Engineer: What is the target?

Analyst: It is BilQ, a bilirubin utilization transcriptional regulator from Eubacteriales, possibly just one domain of it. The site is mostly helical, with hydrophobic residues bordered by polar ones.

Engineer: The target sequence is: MNNIGGINLYQPLSLYITSLKKDFDSFCNKRLQEMELSHGLMFFVIYIGNHPECSPKDLSTAIKADTGHTTRSVEKLVTAGFVTRKTKETDKRAFQLSLTEKGLNAFNEIKNLFTQWDEIALADISKEEKELLLKALSKLKKSSYPEQKIICKLSSY

The starting design, a 63-residue minibinder, is: MTEYEKEIEQLIKDAGDDKLTPEQKKQFQEQVEILRSYDPDEDPQEYALPAELIIAYIKEAMQ

Computed backbone of the complex, before any changes:
Amino acid sequence: MNNIGGINLYQPLSLYITSLKKDFDSFCNKRLQEMELSHGLMFFVIYIGNHPECSPKDLSTAIKADTGHTTRSVEKLVTAGFVTRKTKETDKRAFQLSLTEKGLNAFNEIKNLFTQWDEIALADISKEEKELLLKALSKLKKSSYPEQKIICKLSSY
Amino acid sequence: MTEYEKEIEQLIKDAGDDKLTPEQKKQFQEQVEILRSYDPDEDPQEYALPAELIIAYIKEAMQ
């Protein structure tokens, strides 16, 4: 194979990963815009959907965030109509958070983002090839570098 | 083992063979192993989101 000027004419794994990540991020961002939901608020919708009647403290604990960040994020979700906030009967200073109908729709759409993208990306891949691909991906070694987060999105099936 | 890992492992255990097939359990357990590659202190929200999605997928599969 011709390697003129040190240019590698083969496509290494990292080029595939970079291309796929860019496509996945673009797909997700477009869908989030259609839902009128920002990327940073996606976690809160999923958490509240999994934990009905949870408290803002539960959210702060889950992501190790200060109460100010959690309060601002919850306020955005309440204002946008994704979340309701009500006081507990046993302690009126404690809040319970639940998804609205709009919030439940967003919760389900977020759950489907990964499977929808997978269906598109794997459209021409046989079941056998998919199984071999996922098995191989699960064997890949992780770098010890602190910025190694991208692999989870590719393997979150 | 993080609190999310414990929660997911317990959810799989509580499902038993009635609600999840052995193959589904293996697949979800592999997803938990992927979570172990994260440093939850480095970017807690980037860790917590995939963990909560796994919980949501398990709950859906159990229905």

How do they meet?

Analyst: Mainly through the binder's third helix, which lies against the target's Phe43, Ile46, Tyr47, Phe107 and Phe114, with Asn50, His51 and Lys111 alongside. All structures and outcomes here are model predictions, untested by experiment.

Engineer: What happens with binder mutations Leu49 to Met, Glu52 to Phe and Ala56 to Arg?

Analyst: The mutant is expected to be a much weaker binder. In the parent sequence, these third-helix residues contact the target: Leu49 at Phe43, Glu52 through hydrogen bonds to Asn50 and His51, and Ala56 at Phe107 and Lys111. The mutant has no reliable placement, and no single mutation can be blamed.

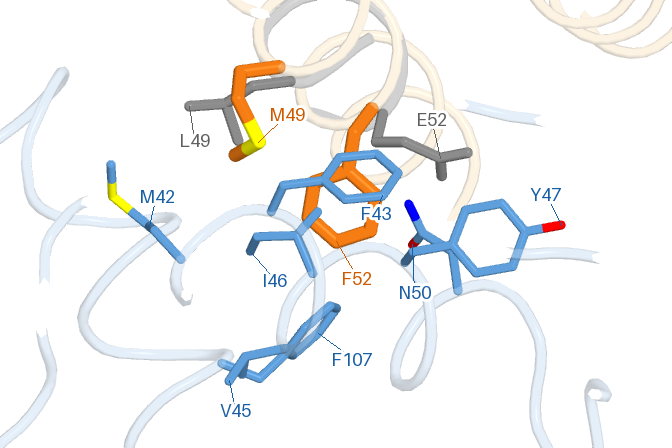
Glu52 to Phe and Leu49 to Met, overlaid on the earlier pose near target Phe43, Tyr47 and Asn50, with old side chains gray, new ones orange and target residues blue. In every panel, a dashed line is a polar contact in that particular model; the discussion ignores those that don't recur across predictions.

Engineer: And Tyr4 to Phe, Glu42 to Tyr and Glu60 to Gln?

Analyst: That scores below the parent sequence, with an uncertain pose. Tyr4, in the first helix, only grazes the target, and loop residue Glu42 has no lasting contact. Neutral Gln cannot keep third-helix Glu60's salt bridge to target Lys111, which may contribute.

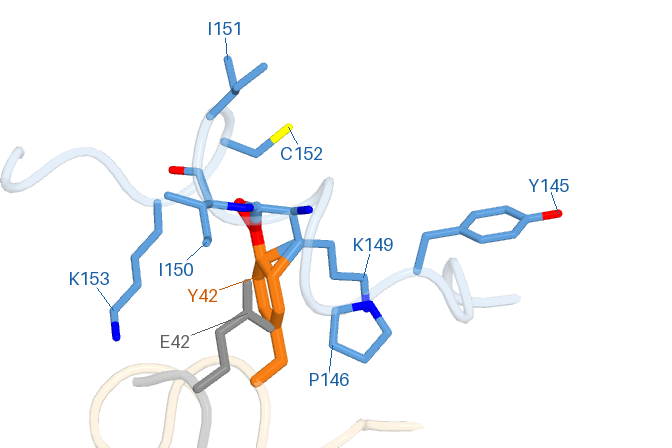
Glu42 to Tyr, with target Tyr145, Pro146 and Lys149.

Engineer: What about Tyr4 to Glu, Glu46 to Asp and Ala56 to Met?

Analyst: A large predicted loss, and no dependable pose. Glu46, in the third helix, has no steady partner. Ala56 sits against target Phe107 and Lys111, where Met may be too bulky, though the other mutations could matter too.

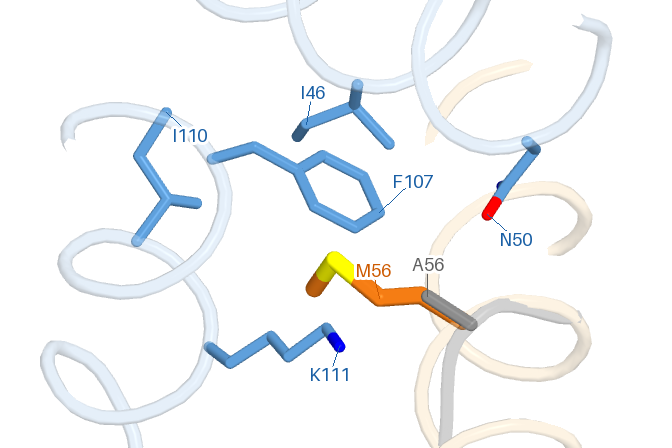
Ala56 to Met, with target Ile46, Phe107 and Lys111.

Engineer: Glu52 to Ile alone?

Analyst: It is expected to reduce affinity sharply. Glu52 rests against target Phe43 and Tyr47 while hydrogen bonding to Asn50 and His51. Ile offers no polar side-chain group, and the pose becomes uncertain. Glu's combination of reach and polarity seems to suit this spot.

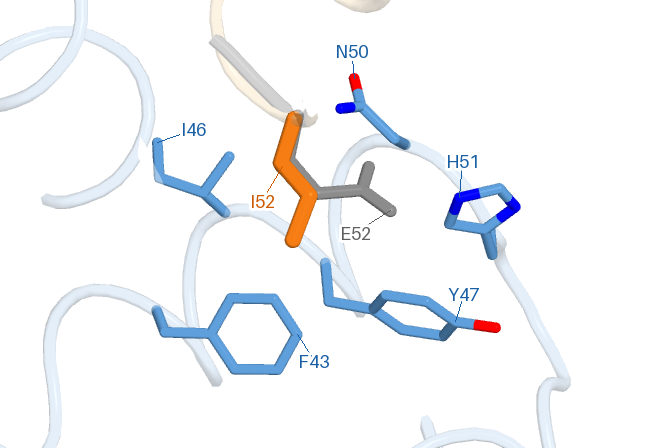
Glu52 to Ile, overlaid on the earlier pose beside target Tyr47, Asn50 and His51.

Engineer: How do Glu42 to Asp, Glu52 to Asp and Tyr57 to Leu fare?

Analyst: Far below the parent sequence, with no convincing predicted pose. Asp52 keeps the charge but may be too short for target Asn50 and His51. Leu also removes third-helix Tyr57's ring, which lies against target Lys111 and hydrogen bonds to its backbone.

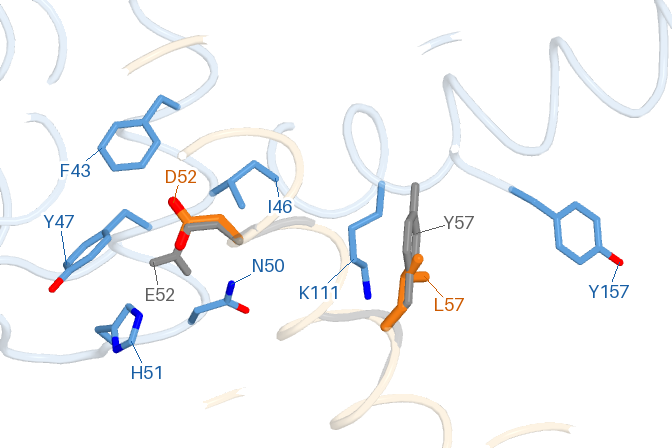
Glu52 to Asp and Tyr57 to Leu, overlaid on the earlier pose near target Asn50, His51 and Lys111.

Engineer: And Tyr57 to Val by itself?

Analyst: This mutant is expected to be a weaker binder, and its placement is unclear. Val has neither Tyr's hydroxyl nor its broad ring to lay against target Lys111. Either absence could be responsible.

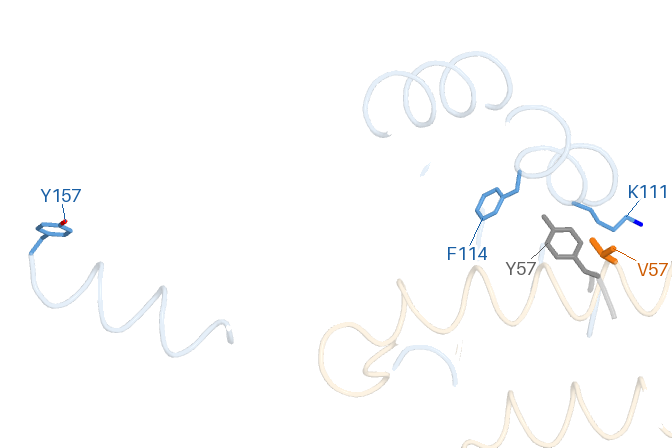
Tyr57 to Val, with target Lys111, Phe114 and Tyr157.

Engineer: What of Tyr4 to Phe, Ala56 to Gln and Lys59 to Leu?

Analyst: The predicted loss is large, leaving no trustworthy pose. Gln may crowd Ala56's space beside target Phe107. Leu cannot reproduce the hydrogen bond from Lys59, late in the third helix, to target Asn50's backbone. Their effects cannot be separated.

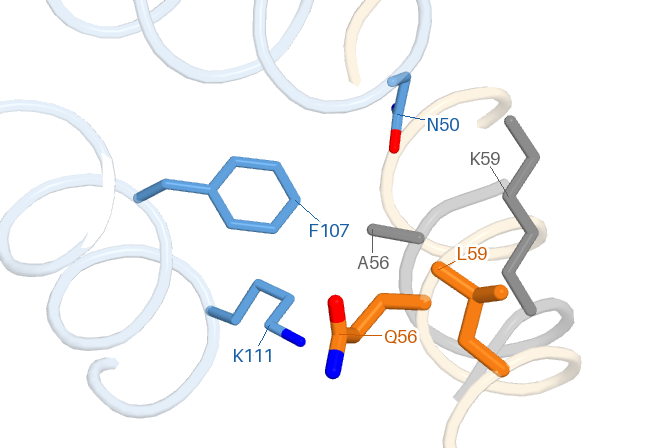
Ala56 to Gln and Lys59 to Leu, overlaid on the earlier pose near target Asn50, Phe107 and Lys111.

Engineer: How about Ser37 to Thr with Asp39 to Leu?

Analyst: A predicted gain, so this becomes the parent sequence. Ser37, in the second helix, hydrogen bonds to target Lys142, whereas Thr only brushes it. Loop position 39 has no steady contact before or after. The contacts don't explain the improvement.

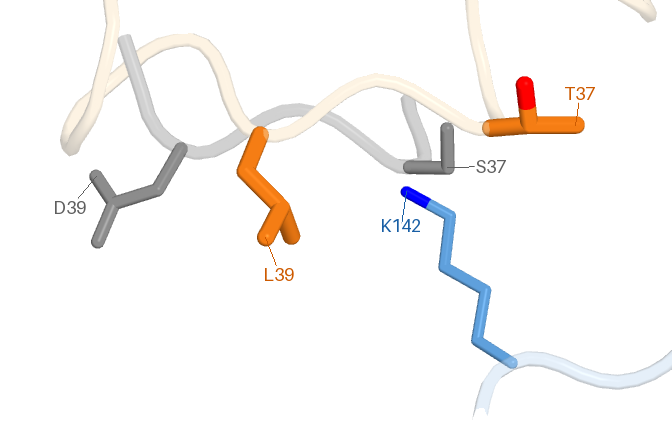
Ser37 to Thr and Asp39 to Leu, with target Lys142.

Engineer: And Pro50 to Arg?

Analyst: It is expected to enhance affinity, and is carried forward. Pro50, in the third helix, has no stable contact, while Arg lies against target Phe114. Binder Leu49 now reaches Phe114 too, and binder Gln45 gains a hydrogen bond to target His69. Arg's long, charged side chain can suit an aromatic face, and removing proline may also steady the helix.

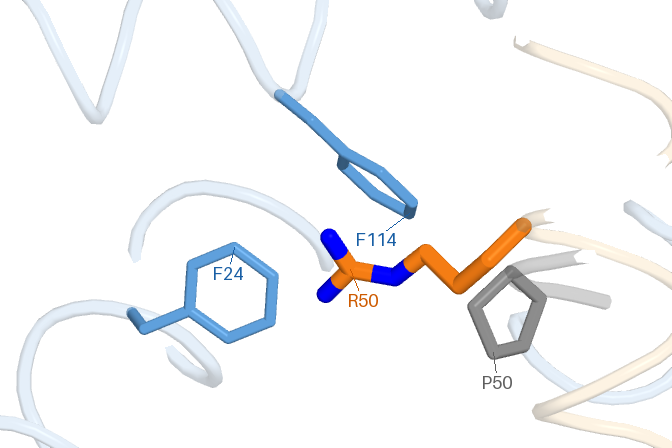
Pro50 to Arg, with target Phe24 and Phe114.

Engineer: What do Thr37 to Ser and Arg50 to Met do?

Analyst: Together they score below the parent sequence. Position 37 goes from skimming target Ser138 to skimming Lys142 and Lys149. Met50 still meets target Phe114, but the binder shifts and its Leu49 loses that contact. Arg may fit better, although either mutation could be responsible.

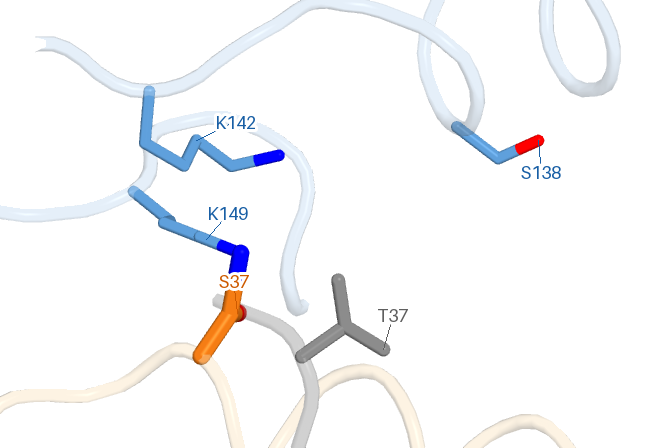
Thr37 to Ser, with target Ser138, Lys142 and Lys149.

Engineer: Gln27 to Glu, Glu30 to Gln and Tyr57 to Phe?

Analyst: This is expected to be a stronger binder and becomes the parent sequence. Second-helix positions 27 and 30 make no steady contact either way. Phe57 gives up the hydrogen bond but lies against target Lys111 and now Thr115, while binder Leu49 leaves target Phe114. Given the Val result, the ring seems more important than the hydroxyl, though Phe cannot take sole credit.

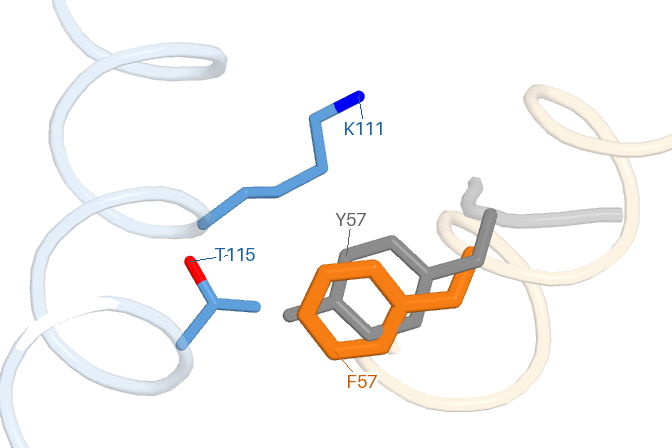
Tyr57 to Phe, with target Lys111 and Thr115.

Engineer: What about Asp41 to Glu, Glu52 to Arg and Ala56 to Arg?

Analyst: Expected affinity falls steeply, and no clear pose emerges. Loop residue Asp41 forms a salt bridge with target Lys64, which longer Glu might disturb. Arg52 reverses the charge facing target Asn50 and His51, and Arg56 brings bulk and positive charge beside target Lys111.

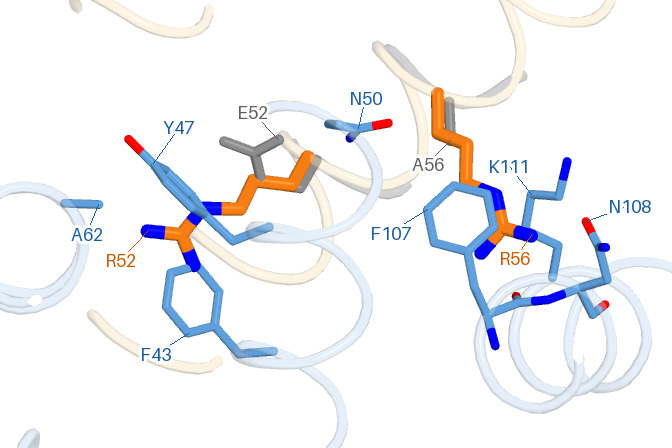
Glu52 to Arg and Ala56 to Arg, overlaid on the earlier pose near target Asn50, Phe107 and Lys111.

Engineer: And Ala48 to Arg, Glu52 to Ser and Glu60 to Asp?

Analyst: The mutant scores far below the parent sequence. Third-helix Ala48 touches target Phe43, and Arg extends to Ile63 and Lys64. Ser52 keeps only a backbone hydrogen bond to target Asn50, while Asp60 preserves the salt bridge to target Lys111.

The binder shifts, its Tyr4 and Glu7 gaining hydrogen bonds to target Ala62 and His51. However, its Asp41, Pro44 and Gln45 lose their respective contacts with target Lys64, Ile63 and Gly40. The new contacts apparently don't compensate.

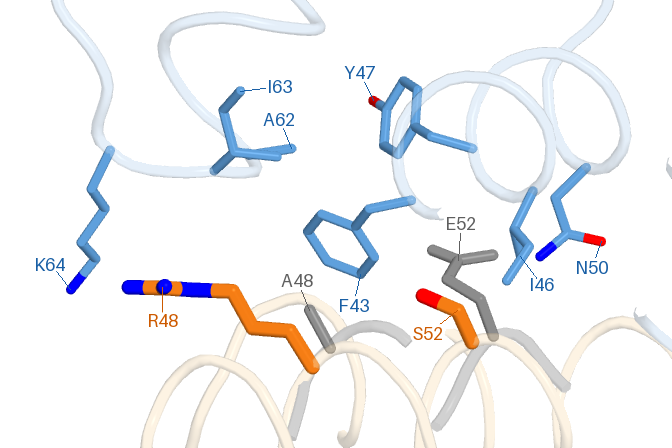
Glu52 to Ser and Ala48 to Arg, with target Phe43, Asn50, Ile63 and Lys64.

Engineer: How do Thr37 to Trp, Glu52 to His and Glu60 to Lys compare?

Analyst: They bring a large predicted loss and an unresolved pose. Trp adds bulk where Thr37's backbone now hydrogen bonds to target Lys142. His52 is polar but lacks Glu's charge and shape, and Lys60 would probably repel target Lys111.

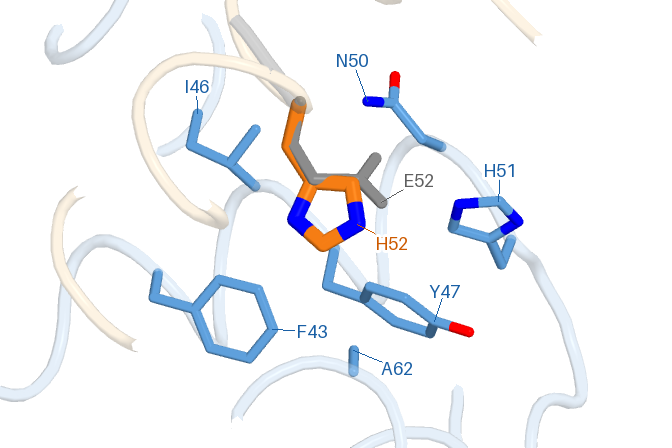
Glu52 to His, overlaid on the earlier pose beside target Tyr47, Asn50 and His51.

Engineer: Glu46 to Arg, Arg50 to Trp and Glu52 to Arg?

Analyst: That is expected to be a far weaker binder, with no reliable placement. Glu46 only grazes target His39, and Arg50 rests on target Phe114. Because Glu52's hydrogen bonds are disturbed as well, this says little about Trp50 itself.

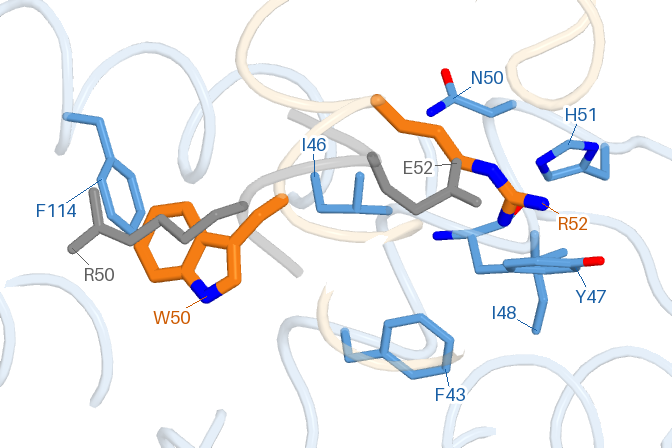
Glu52 to Arg and Arg50 to Trp, overlaid on the earlier pose near target Asn50, His51 and Phe114.

Engineer: And Tyr4 to Ile, Leu39 to Phe and Glu52 to Leu?

Analyst: These are expected to reduce affinity greatly, and the pose is uncertain. Tyr4 and Leu39 touch the target only lightly, the latter at Lys142. Leu52 is the likeliest cause, since, like Ile, its side chain cannot hydrogen bond to target Asn50 or His51.

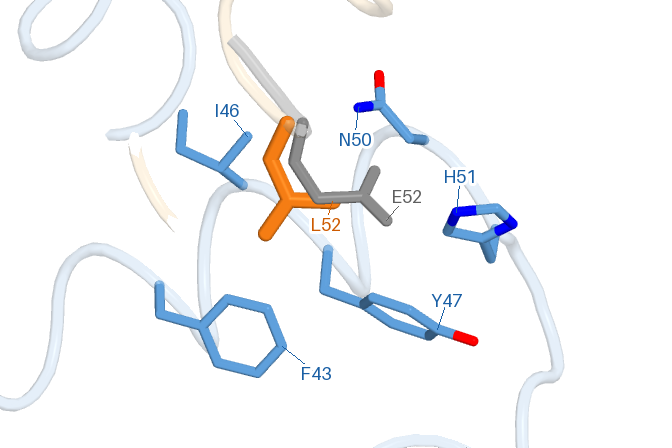
Glu52 to Leu, overlaid on the earlier pose beside target Tyr47, Asn50 and His51.

Engineer: Which design comes out best?

Analyst: The one carrying Glu27, Gln30, Thr37, Leu39, Arg50 and Phe57. It scores far above the start, with a confidently predicted interface. Its sequence is: MTEYEKEIEQLIKDAGDDKLTPEQKKEFQQQVEILRTYLPDEDPQEYALRAELIIAFIKEAMQ

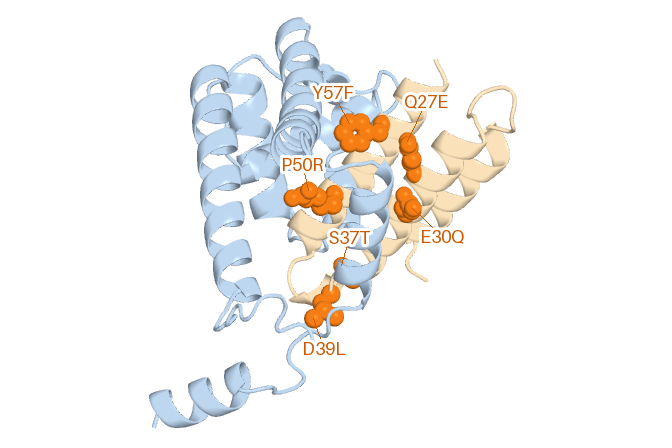
The final complex, target pale blue and binder pale orange, with side chains that differ from the start as orange spheres.

Engineer: So what does this target want from a binder?

Analyst: The predictions favor a helix laid across its hydrophobic patches. Binder Ala48, Leu49 and Leu53 together cover target Met42, Phe43, Ile46 and Phe114. Arg50 adds contact with target Phe114, and position 57 appears to need an aromatic ring against target Lys111.

Around that core, they favor Glu52 facing target Asn50 and His51. Every mutant replacing it scores far lower, although only Ile is tested alone. The best design also pairs binder Glu23, Asp41 and Glu60 with target Lys127, Lys64 and Lys111 respectively, and keeps hydrogen bonds from binder Gln45 and Lys59.

Avoid replacing Glu52, shrinking position 57 to Val or returning to Pro50. Enlarging Ala48 or Ala56 and removing the negative charge at 60 also look unfavorable, though that evidence comes only from combined mutations.